# Interface edits in a nanobody against a Bacteroidales nucleotidyl transferase domain protein

Target, a polymerase nucleotidyl transferase domain-containing protein from Bacteroidales: MDIHELARQNQQSAWKVLEDTCIIEAWERIGATVHLVGSLRTGLLAKSRDIDIHIYTDRLDVGESFSVIRELAERLPLQEIQYRNLIHTEEECMEWHALYKDREQNTWKFDMIHIRKGSRYDGVVEKVTAAIAERLTPEIRKTILQIKFDVPDGVTIPGIEIYHAVFTGGVRTYKELEEWRKTNQLADSLGWLP

Starting nanobody: EVQLLESGGGLVQPGGSLRLSCAASGRILRIYAMAWFRQAPGKERELVSEIMPLDTKIYADSVKGRFTISRDNSKNTLYLQMNSLKPEDTAVYYCNAGLMLDDKPKSYWGQGTLVTVSS

The predicted pose of the binder on its target:
Amino acid sequence: MDIHELARQNQQSAWKVLEDTCIIEAWERIGATVHLVGSLRTGLLAKSRDIDIHIYTDRLDVGESFSVIRELAERLPLQEIQYRNLIHTEEECMEWHALYKDREQNTWKFDMIHIRKGSRYDGVVEKVTAAIAERLTPEIRKTILQIKFDVPDGVTIPGIEIYHAVFTGGVRTYKELEEWRKTNQLADSLGWLP
Amino acid sequence: EVQLLESGGGLVQPGGSLRLSCAASGRILRIYAMAWFRQAPGKERELVSEIMPLDTKIYADSVKGRFTISRDNSKNTLYLQMNSLKPEDTAVYYCNAGLMLDDKPKSYWGQGTLVTVSS
Repeated sequence: MDIHELARQNQQSAWKVLEDTCIIEAWERIGATVHLVGSLRTGLLAKSRDIDIHIYTDRLDVGESFSVIRELAERLPLQEIQYRNLIHTEEECMEWHALYKDREQNTWKFDMIHIRKGSRYDGVVEKVTAAIAERLTPEIRKTILQIKFDVPDGVTIPGIEIYHAVFTGGVRTYKELEEWRKTNQLADSLGWLP
Repeated sequence: EVQLLESGGGLVQPGGSLRLSCAASGRILRIYAMAWFRQAPGKERELVSEIMPLDTKIYADSVKGRFTISRDNSKNTLYLQMNSLKPEDTAVYYCNAGLMLDDKPKSYWGQGTLVTVSS
């Protein structure tokens, strides 16, 4: 089975998981604006089972954020939940990382970042996501997916680094990505505006 | 069983326009992605355009600016508006849909519709 079809099947499963869990709706019930971001939003999710969500409210209330997570934990088979309080940092957010077991017994990671509207990073990832989507073609998408499938098990390379290498560095294979990374720092990719 | 039925192909002069339709029918719970592929004689089948959730669209460079993909979710129908047609666009066009059936991802293909661009 070709890698485009494998990635497409994983993306279809991810969308169904997102819909079945009603996680977006749970956050919307407290008045939040919710954005899907990352590789699922752009159609660049390859083999990982990661769903990335940014949640925006005017104020960051710890109790309110916990109330959403409590509802999810009571309703869904969440195996793990990790909480990180960054309210009093430059990021002005709370991070929630949850491991969800679907009906097929696959484990999905939900990364839910609860962010204050108007904070330093409000809308930044969304703009990068949109710029990447605007520049995609079937050939570039196939190249990115192939690179992601060729990343060895146990190696973690952030998607944004791969996108930066492909769009700016002309990288087309995993081998070329390895060479790119020897002379290009991750920080340059994290600040990259596509 | 899910079926995809393409329509709208035909013979057209260079510079002309055609609108392709693909209607999905059968026991369908949810369609997540729909796409148009084409295969010219002697060539490999290629992705022309795809529409994904949240109206995320992708186009082959050869058709960008000339073709527009859209769908009507209430009718489970995919469209391809093809303008400024060139002889190089001559191919059999295939509809493809990615959906979930019984909690399993499935992919379905139509039988194809011929587009001929010729004077």

The site comprised a target helix running through R8, Q12, W15, K16 and E19, a patch around R41, and the stretch from L136 to R141. The binder's CDR1 and CDR3 lay against the helix, while CDR2 reached all three regions. Residues are numbered sequentially along each chain, not by an antibody scheme.

All structures and binding outcomes here were computed rather than measured. Each mutant carried one edit to the binder and was compared with the reference, the best design up to that point.

## The CDR2 and CDR3 loops

Benchmarked against the starting design, the T56->Q mutant ranked lower for predicted binding. T56, in CDR2, hydrogen-bonded to target R41. Glutamine kept that bond, packed against target T42 and bonded to its backbone. These added contacts did not explain the decline, and threonine stayed.

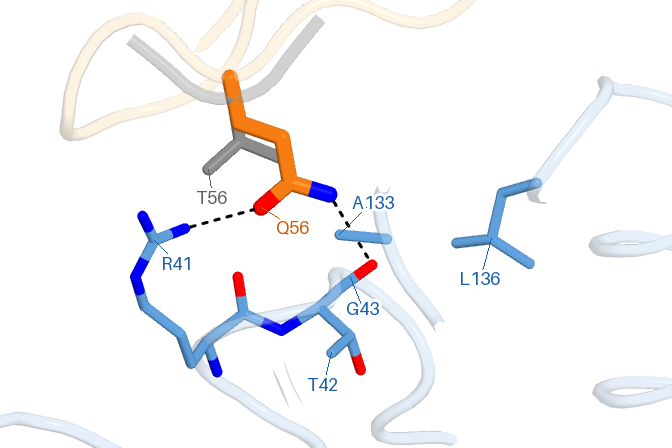
T56->Q beside target R41, T42 and G43, with the old side chain gray, the new one orange and target residues blue. Each close-up shows one of several predicted models, with close polar atoms joined by dashes; the discussion ignores those that don't recur across predictions.

Against the target, L99->R made for a far worse predicted binder. L99, in CDR3, had hydrogen-bonded to target Q12 through its backbone, and the mutant could not be placed reliably. A long, positive side chain may have disturbed how the loop presented that backbone.

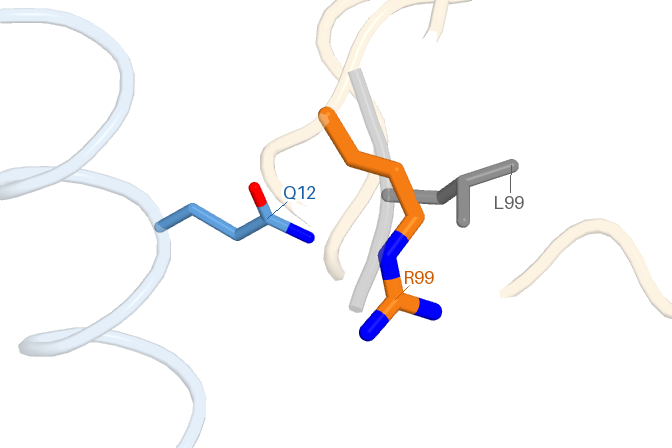
L99->R beside target Q12.

The M52->P mutant was dropped, being predicted to bind far worse. M52, in CDR2, only grazed target T42, G43 and R141, yet no dependable complex emerged with proline. Its ring restricts the backbone, so distortion of the loop seemed likelier than the loss of a contact.

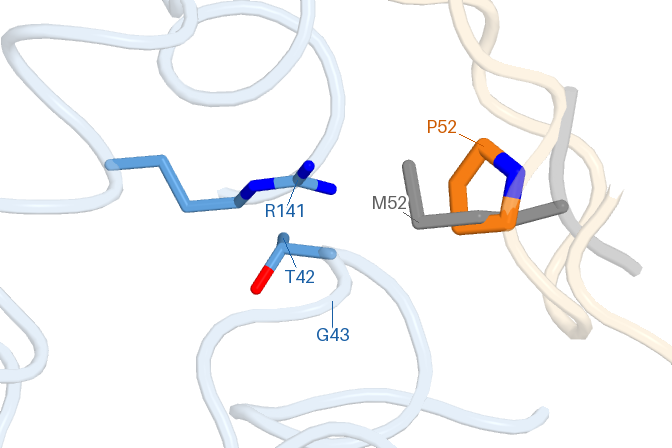
M52->P, laid onto the earlier pose, with target T42, G43 and R141.

E50->P appeared severely detrimental to predicted binding. The CDR2 glutamate had formed salt bridges with target R8 and R141, linking two parts of the site. Proline removed the charge and may also have strained the backbone, and the mutant's position on the target was uncertain.

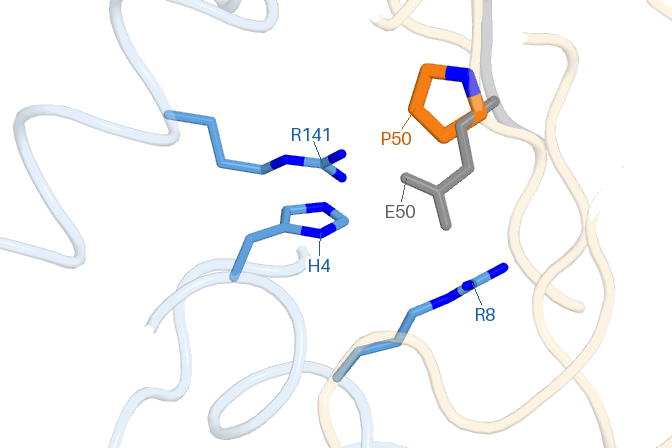
E50->P, laid onto the earlier pose, with target H4, R8 and R141.

Compared with the reference, G98->L ranked far lower for predicted binding. G98, in CDR3, made only marginal contact with target R8 and Q12, and leucine gave no trustworthy pose. The position may have lacked room for a side chain or needed glycine's backbone freedom.

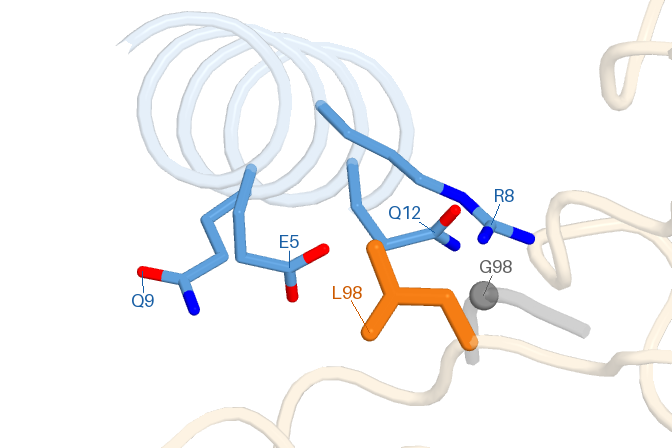
G98->L with target E5, R8, Q9 and Q12.

## The helix around target K16 and E19

Y32->E made for a better predicted binder and became the reference. The CDR1 tyrosine had lain across target Q12, W15, K16 and E19 and hydrogen-bonded to E19. Glutamate packed only against Q12, while binder R30 gained packing on target E19. The smaller footprint did not explain the gain, although an acid may have suited a helix bearing R8 and K16.

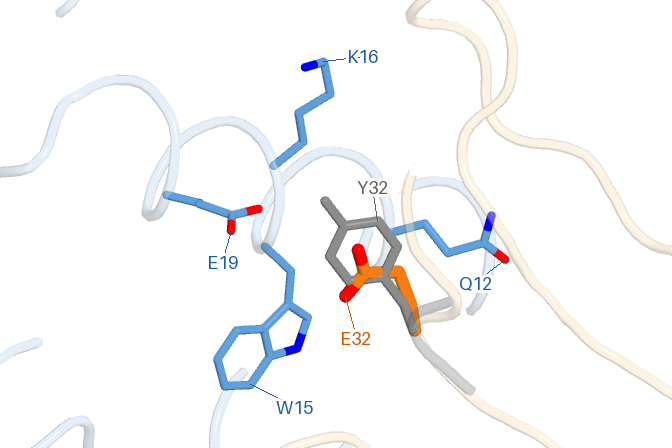
Y32->E with target Q12, W15, K16 and E19.

The M100->R mutant was kept, with better predicted binding. In CDR3, methionine had packed against target Q12, S13 and K16. Arginine retained the K16 contact and formed a salt bridge with target E19, and binder E32 gained a hydrogen bond to Q12. These gains apparently outweighed the loss of binder R30's packing on E19 and of a salt bridge from binder K104 to target E104.

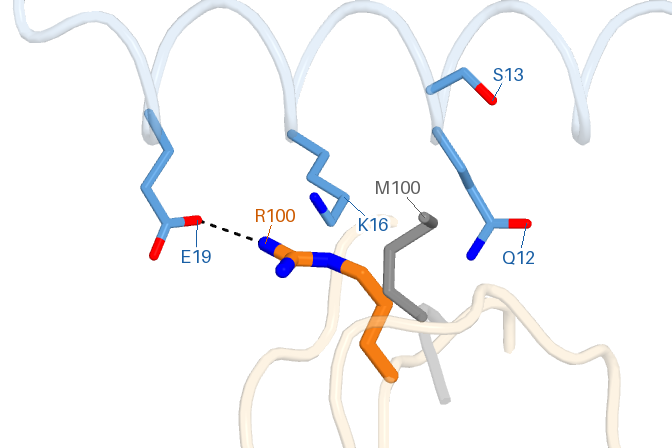
M100->R with target Q12, S13, K16 and E19.

P53->R appeared detrimental to predicted binding. Like the CDR2 proline, arginine packed on target W15, and it added a salt bridge to E19. However, binder E32 lost its bond to target Q12 and came close to the like-charged E19. Binder R30 and R100 already paired with E19, so another arginine probably offered little.

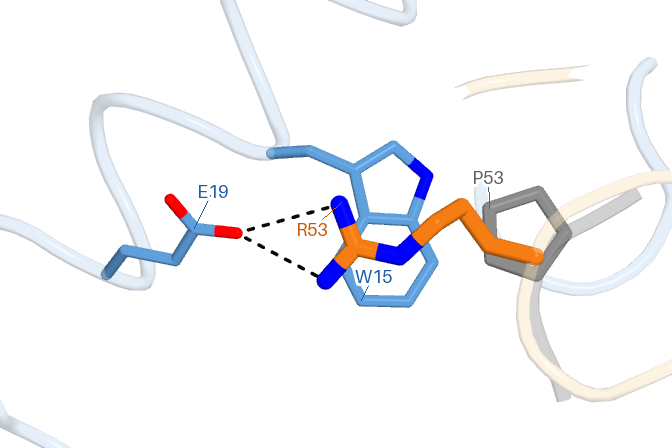
P53->R with target W15 and E19.

## The far end of CDR3

Benchmarked against the reference, P105->L ranked far lower for predicted binding. Proline had rested on target Q12, whereas leucine lay against E5 and Q9. Binder R100 lost its salt bridge to target E19, and binder S107 its hydrogen bond to target E5, suggesting that proline had held the loop in register.

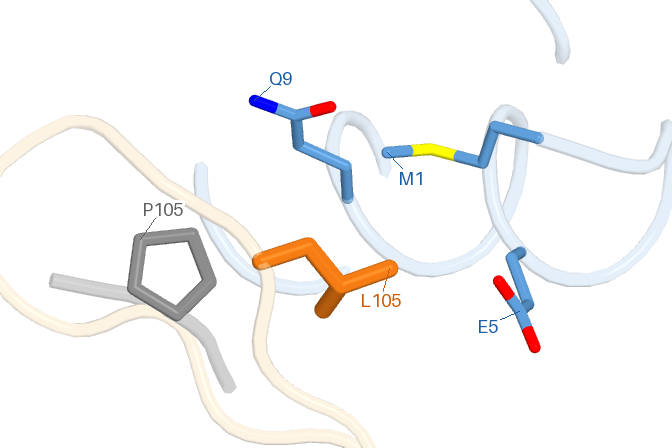
P105->L, with the old binder laid onto the new pose, near target M1, E5 and Q9.

K106->L made for a much worse predicted binder. Both side chains merely brushed target Q12, and binder E50 lost a hydrogen bond to target H4. So small a change in contacts did not account for the size of the drop.

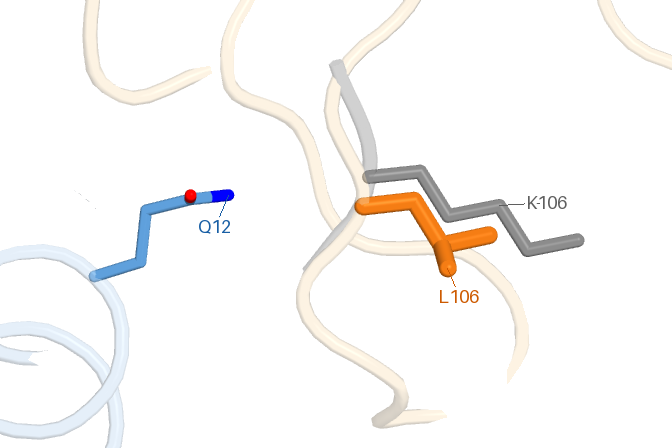
K106->L beside target Q12.

## The helix face from target R8 to E19

The A33->F mutant was predicted to bind better and was carried forward, joining E32 and R100. The CDR1 alanine had scarcely reached target R8, whereas phenylalanine packed against R8, Q11 and Q12. The ring probably filled vacant space over the hydrocarbon portions of these polar side chains.

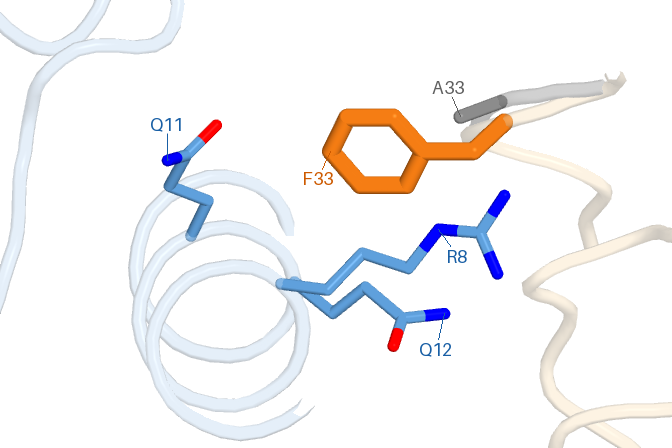
A33->F with target R8, Q11 and Q12.

F33->W appeared detrimental to predicted binding. Tryptophan kept the packing on target R8 but not on Q11 or Q12. Binder E50 also lost its bond to target H4, and binder I58 its packing on target T137 and R141. The larger ring may have overfilled the space and shifted CDR2.

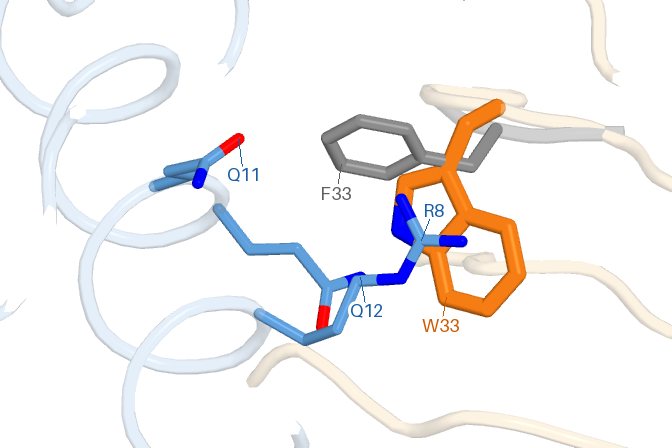
F33->W with target R8, Q11 and Q12.

Relative to the reference, E50->N ranked far lower for predicted binding. Glutamate had hydrogen-bonded to target H4 and bridged R8 and R141, and the shorter, neutral asparagine yielded no reliable complex. Together with the proline mutant, this pointed to a need for the acid's charge, its reach, or both.

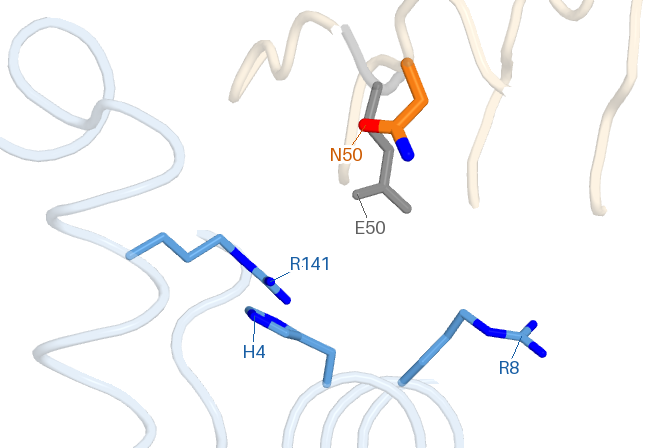
E50->N with target H4, R8 and R141.

R100->Q made for a worse predicted binder. Glutamine bonded to the backbone of target Q12 but gave up the K16 packing and the E19 salt bridge. Binder E32 and G98 also lost contacts with target Q12, and P105 with target Q9. Arginine had now outranked both neutral residues tried here, consistent with a benefit from pairing with E19.

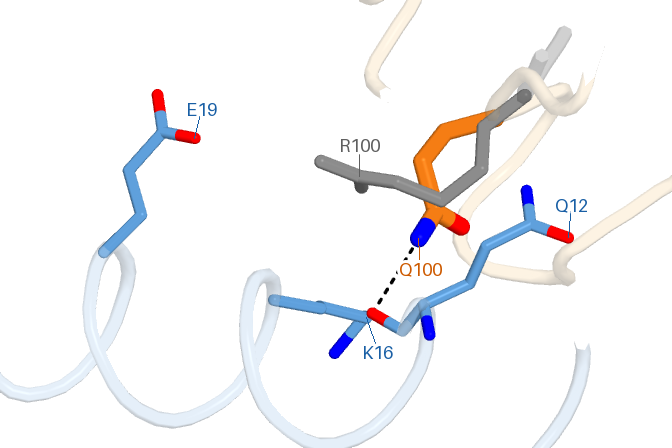
R100->Q with target Q12, K16 and E19.

The E32->Y mutant was dropped, with far worse predicted binding. Glutamate had packed on and hydrogen-bonded to target Q12, and restoring tyrosine left the pose unresolved. Because tyrosine had been accommodated in the starting design, it may have conflicted with the since-added F33 or R100.

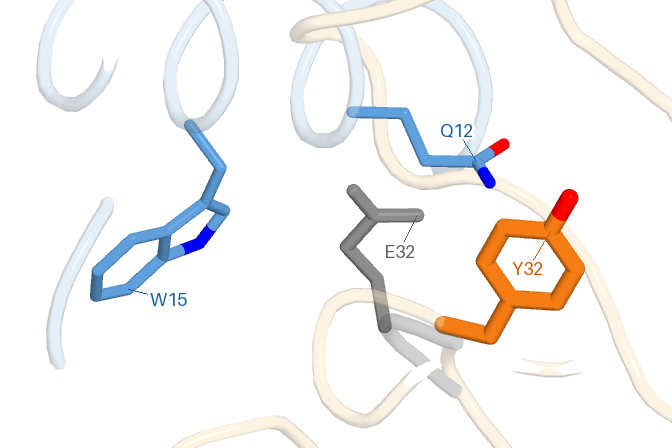
E32->Y, laid onto the earlier pose, with target Q12 and W15.

## Aliphatic positions in CDR2 and CDR3

L54->N appeared strongly detrimental to predicted binding. The CDR2 leucine had packed against target W15, L36 and R41. Asparagine kept W15 and bonded to the R41 backbone but lost L36. Binder F33 and M52 gained packing, while G98 and P105 lost contacts with the target helix. A polar amide was probably a poor match for this largely nonpolar patch.

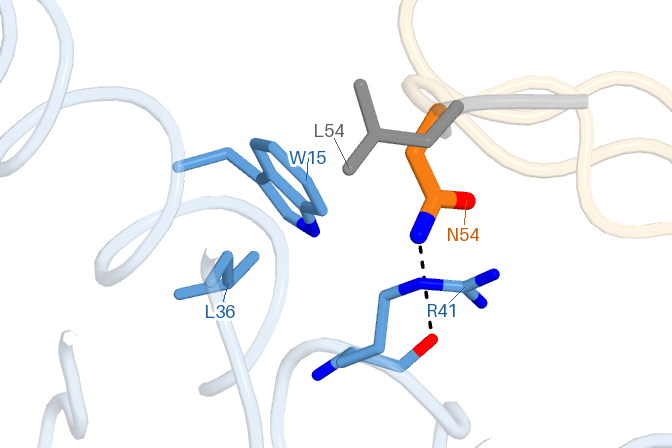
L54->N with target W15, L36 and R41.

Benchmarked against the reference, I58->Q ranked far lower for predicted binding. The CDR2 isoleucine had packed against target L136, T137, P138 and R141. Glutamine exchanged the L136 and R141 packing for hydrogen bonds to R141 and the T137 backbone. Binder E50, G98 and P105 lost contacts, and binder E46 approached the like-charged target E139. The new bonds apparently could not replace the nonpolar fit.

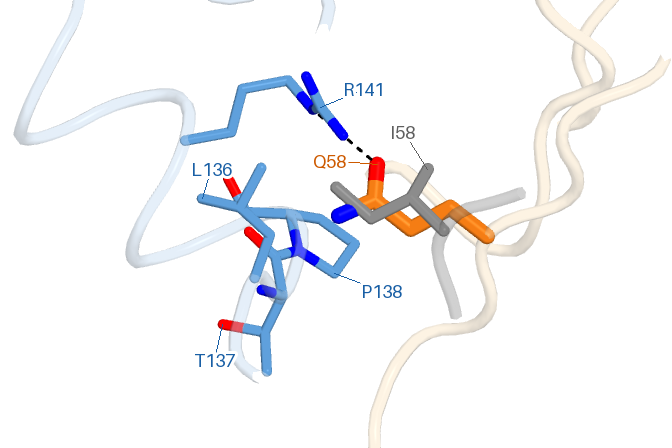
I58->Q with target L136, T137, P138 and R141.

L99->K made for a worse predicted binder. Neither side chain had much contact with target Q12, but the neighbors rearranged. Binder F33 and R100 gained contacts, whereas R30 lost its salt bridge to target E19 and E32 lost its hold on Q12. As with arginine, a long, positive side chain here may have unsettled the surrounding loops.

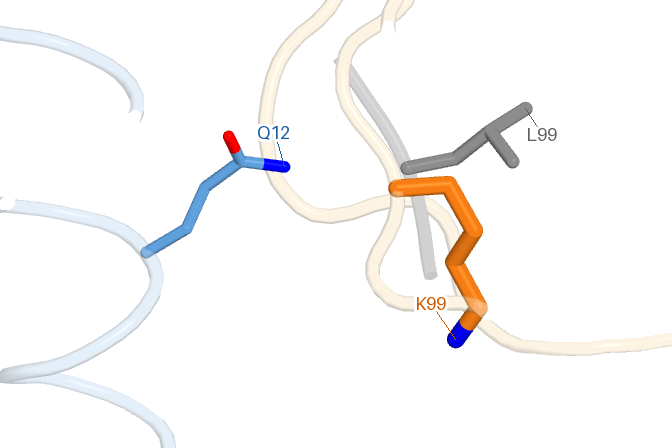
L99->K beside target Q12.

## The resulting interface

The best design carried Y32->E, M100->R and A33->F. It was predicted to bind far better than the starting nanobody, with a confidently modelled interface.

Final nanobody: EVQLLESGGGLVQPGGSLRLSCAASGRILRIEFMAWFRQAPGKERELVSEIMPLDTKIYADSVKGRFTISRDNSKNTLYLQMNSLKPEDTAVYYCNAGLRLDDKPKSYWGQGTLVTVSS

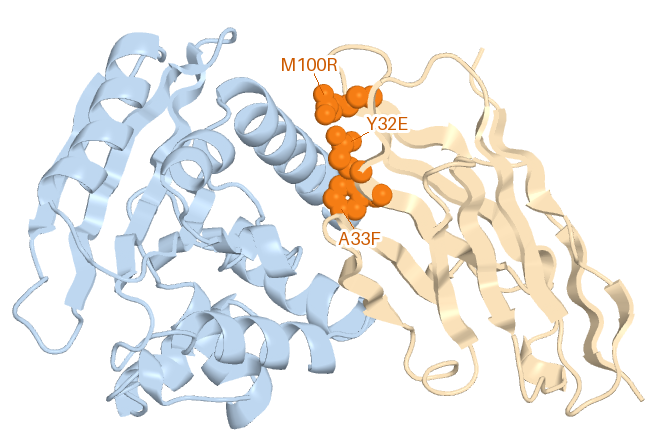
The final complex, with the target pale blue, the binder pale orange and side chains that differ from the start as orange spheres.

The predictions favored a binder with complementary charges at both ends of the target helix: glutamate at 50 for target R8 and R141, and arginine at 100 for target E19, which binder R30 also engaged. Between them, glutamate at 32 suited target Q12, and phenylalanine at 33 fitted against R8, Q11 and Q12 better than a smaller or larger residue. Nonpolar side chains were preferred at 54, against target W15 and L36, and at 58, against L136 to R141.

The predictions also favored keeping binder M52, P53, T56, G98, L99, P105 and K106, even where direct contact was slight. They disfavored proline at 50 or 52, tyrosine at 32 alongside F33 and R100, positive charge at 53 or 99, and leucine at 98, 105 or 106. Extra hydrogen bonds did not compensate for lost nonpolar packing.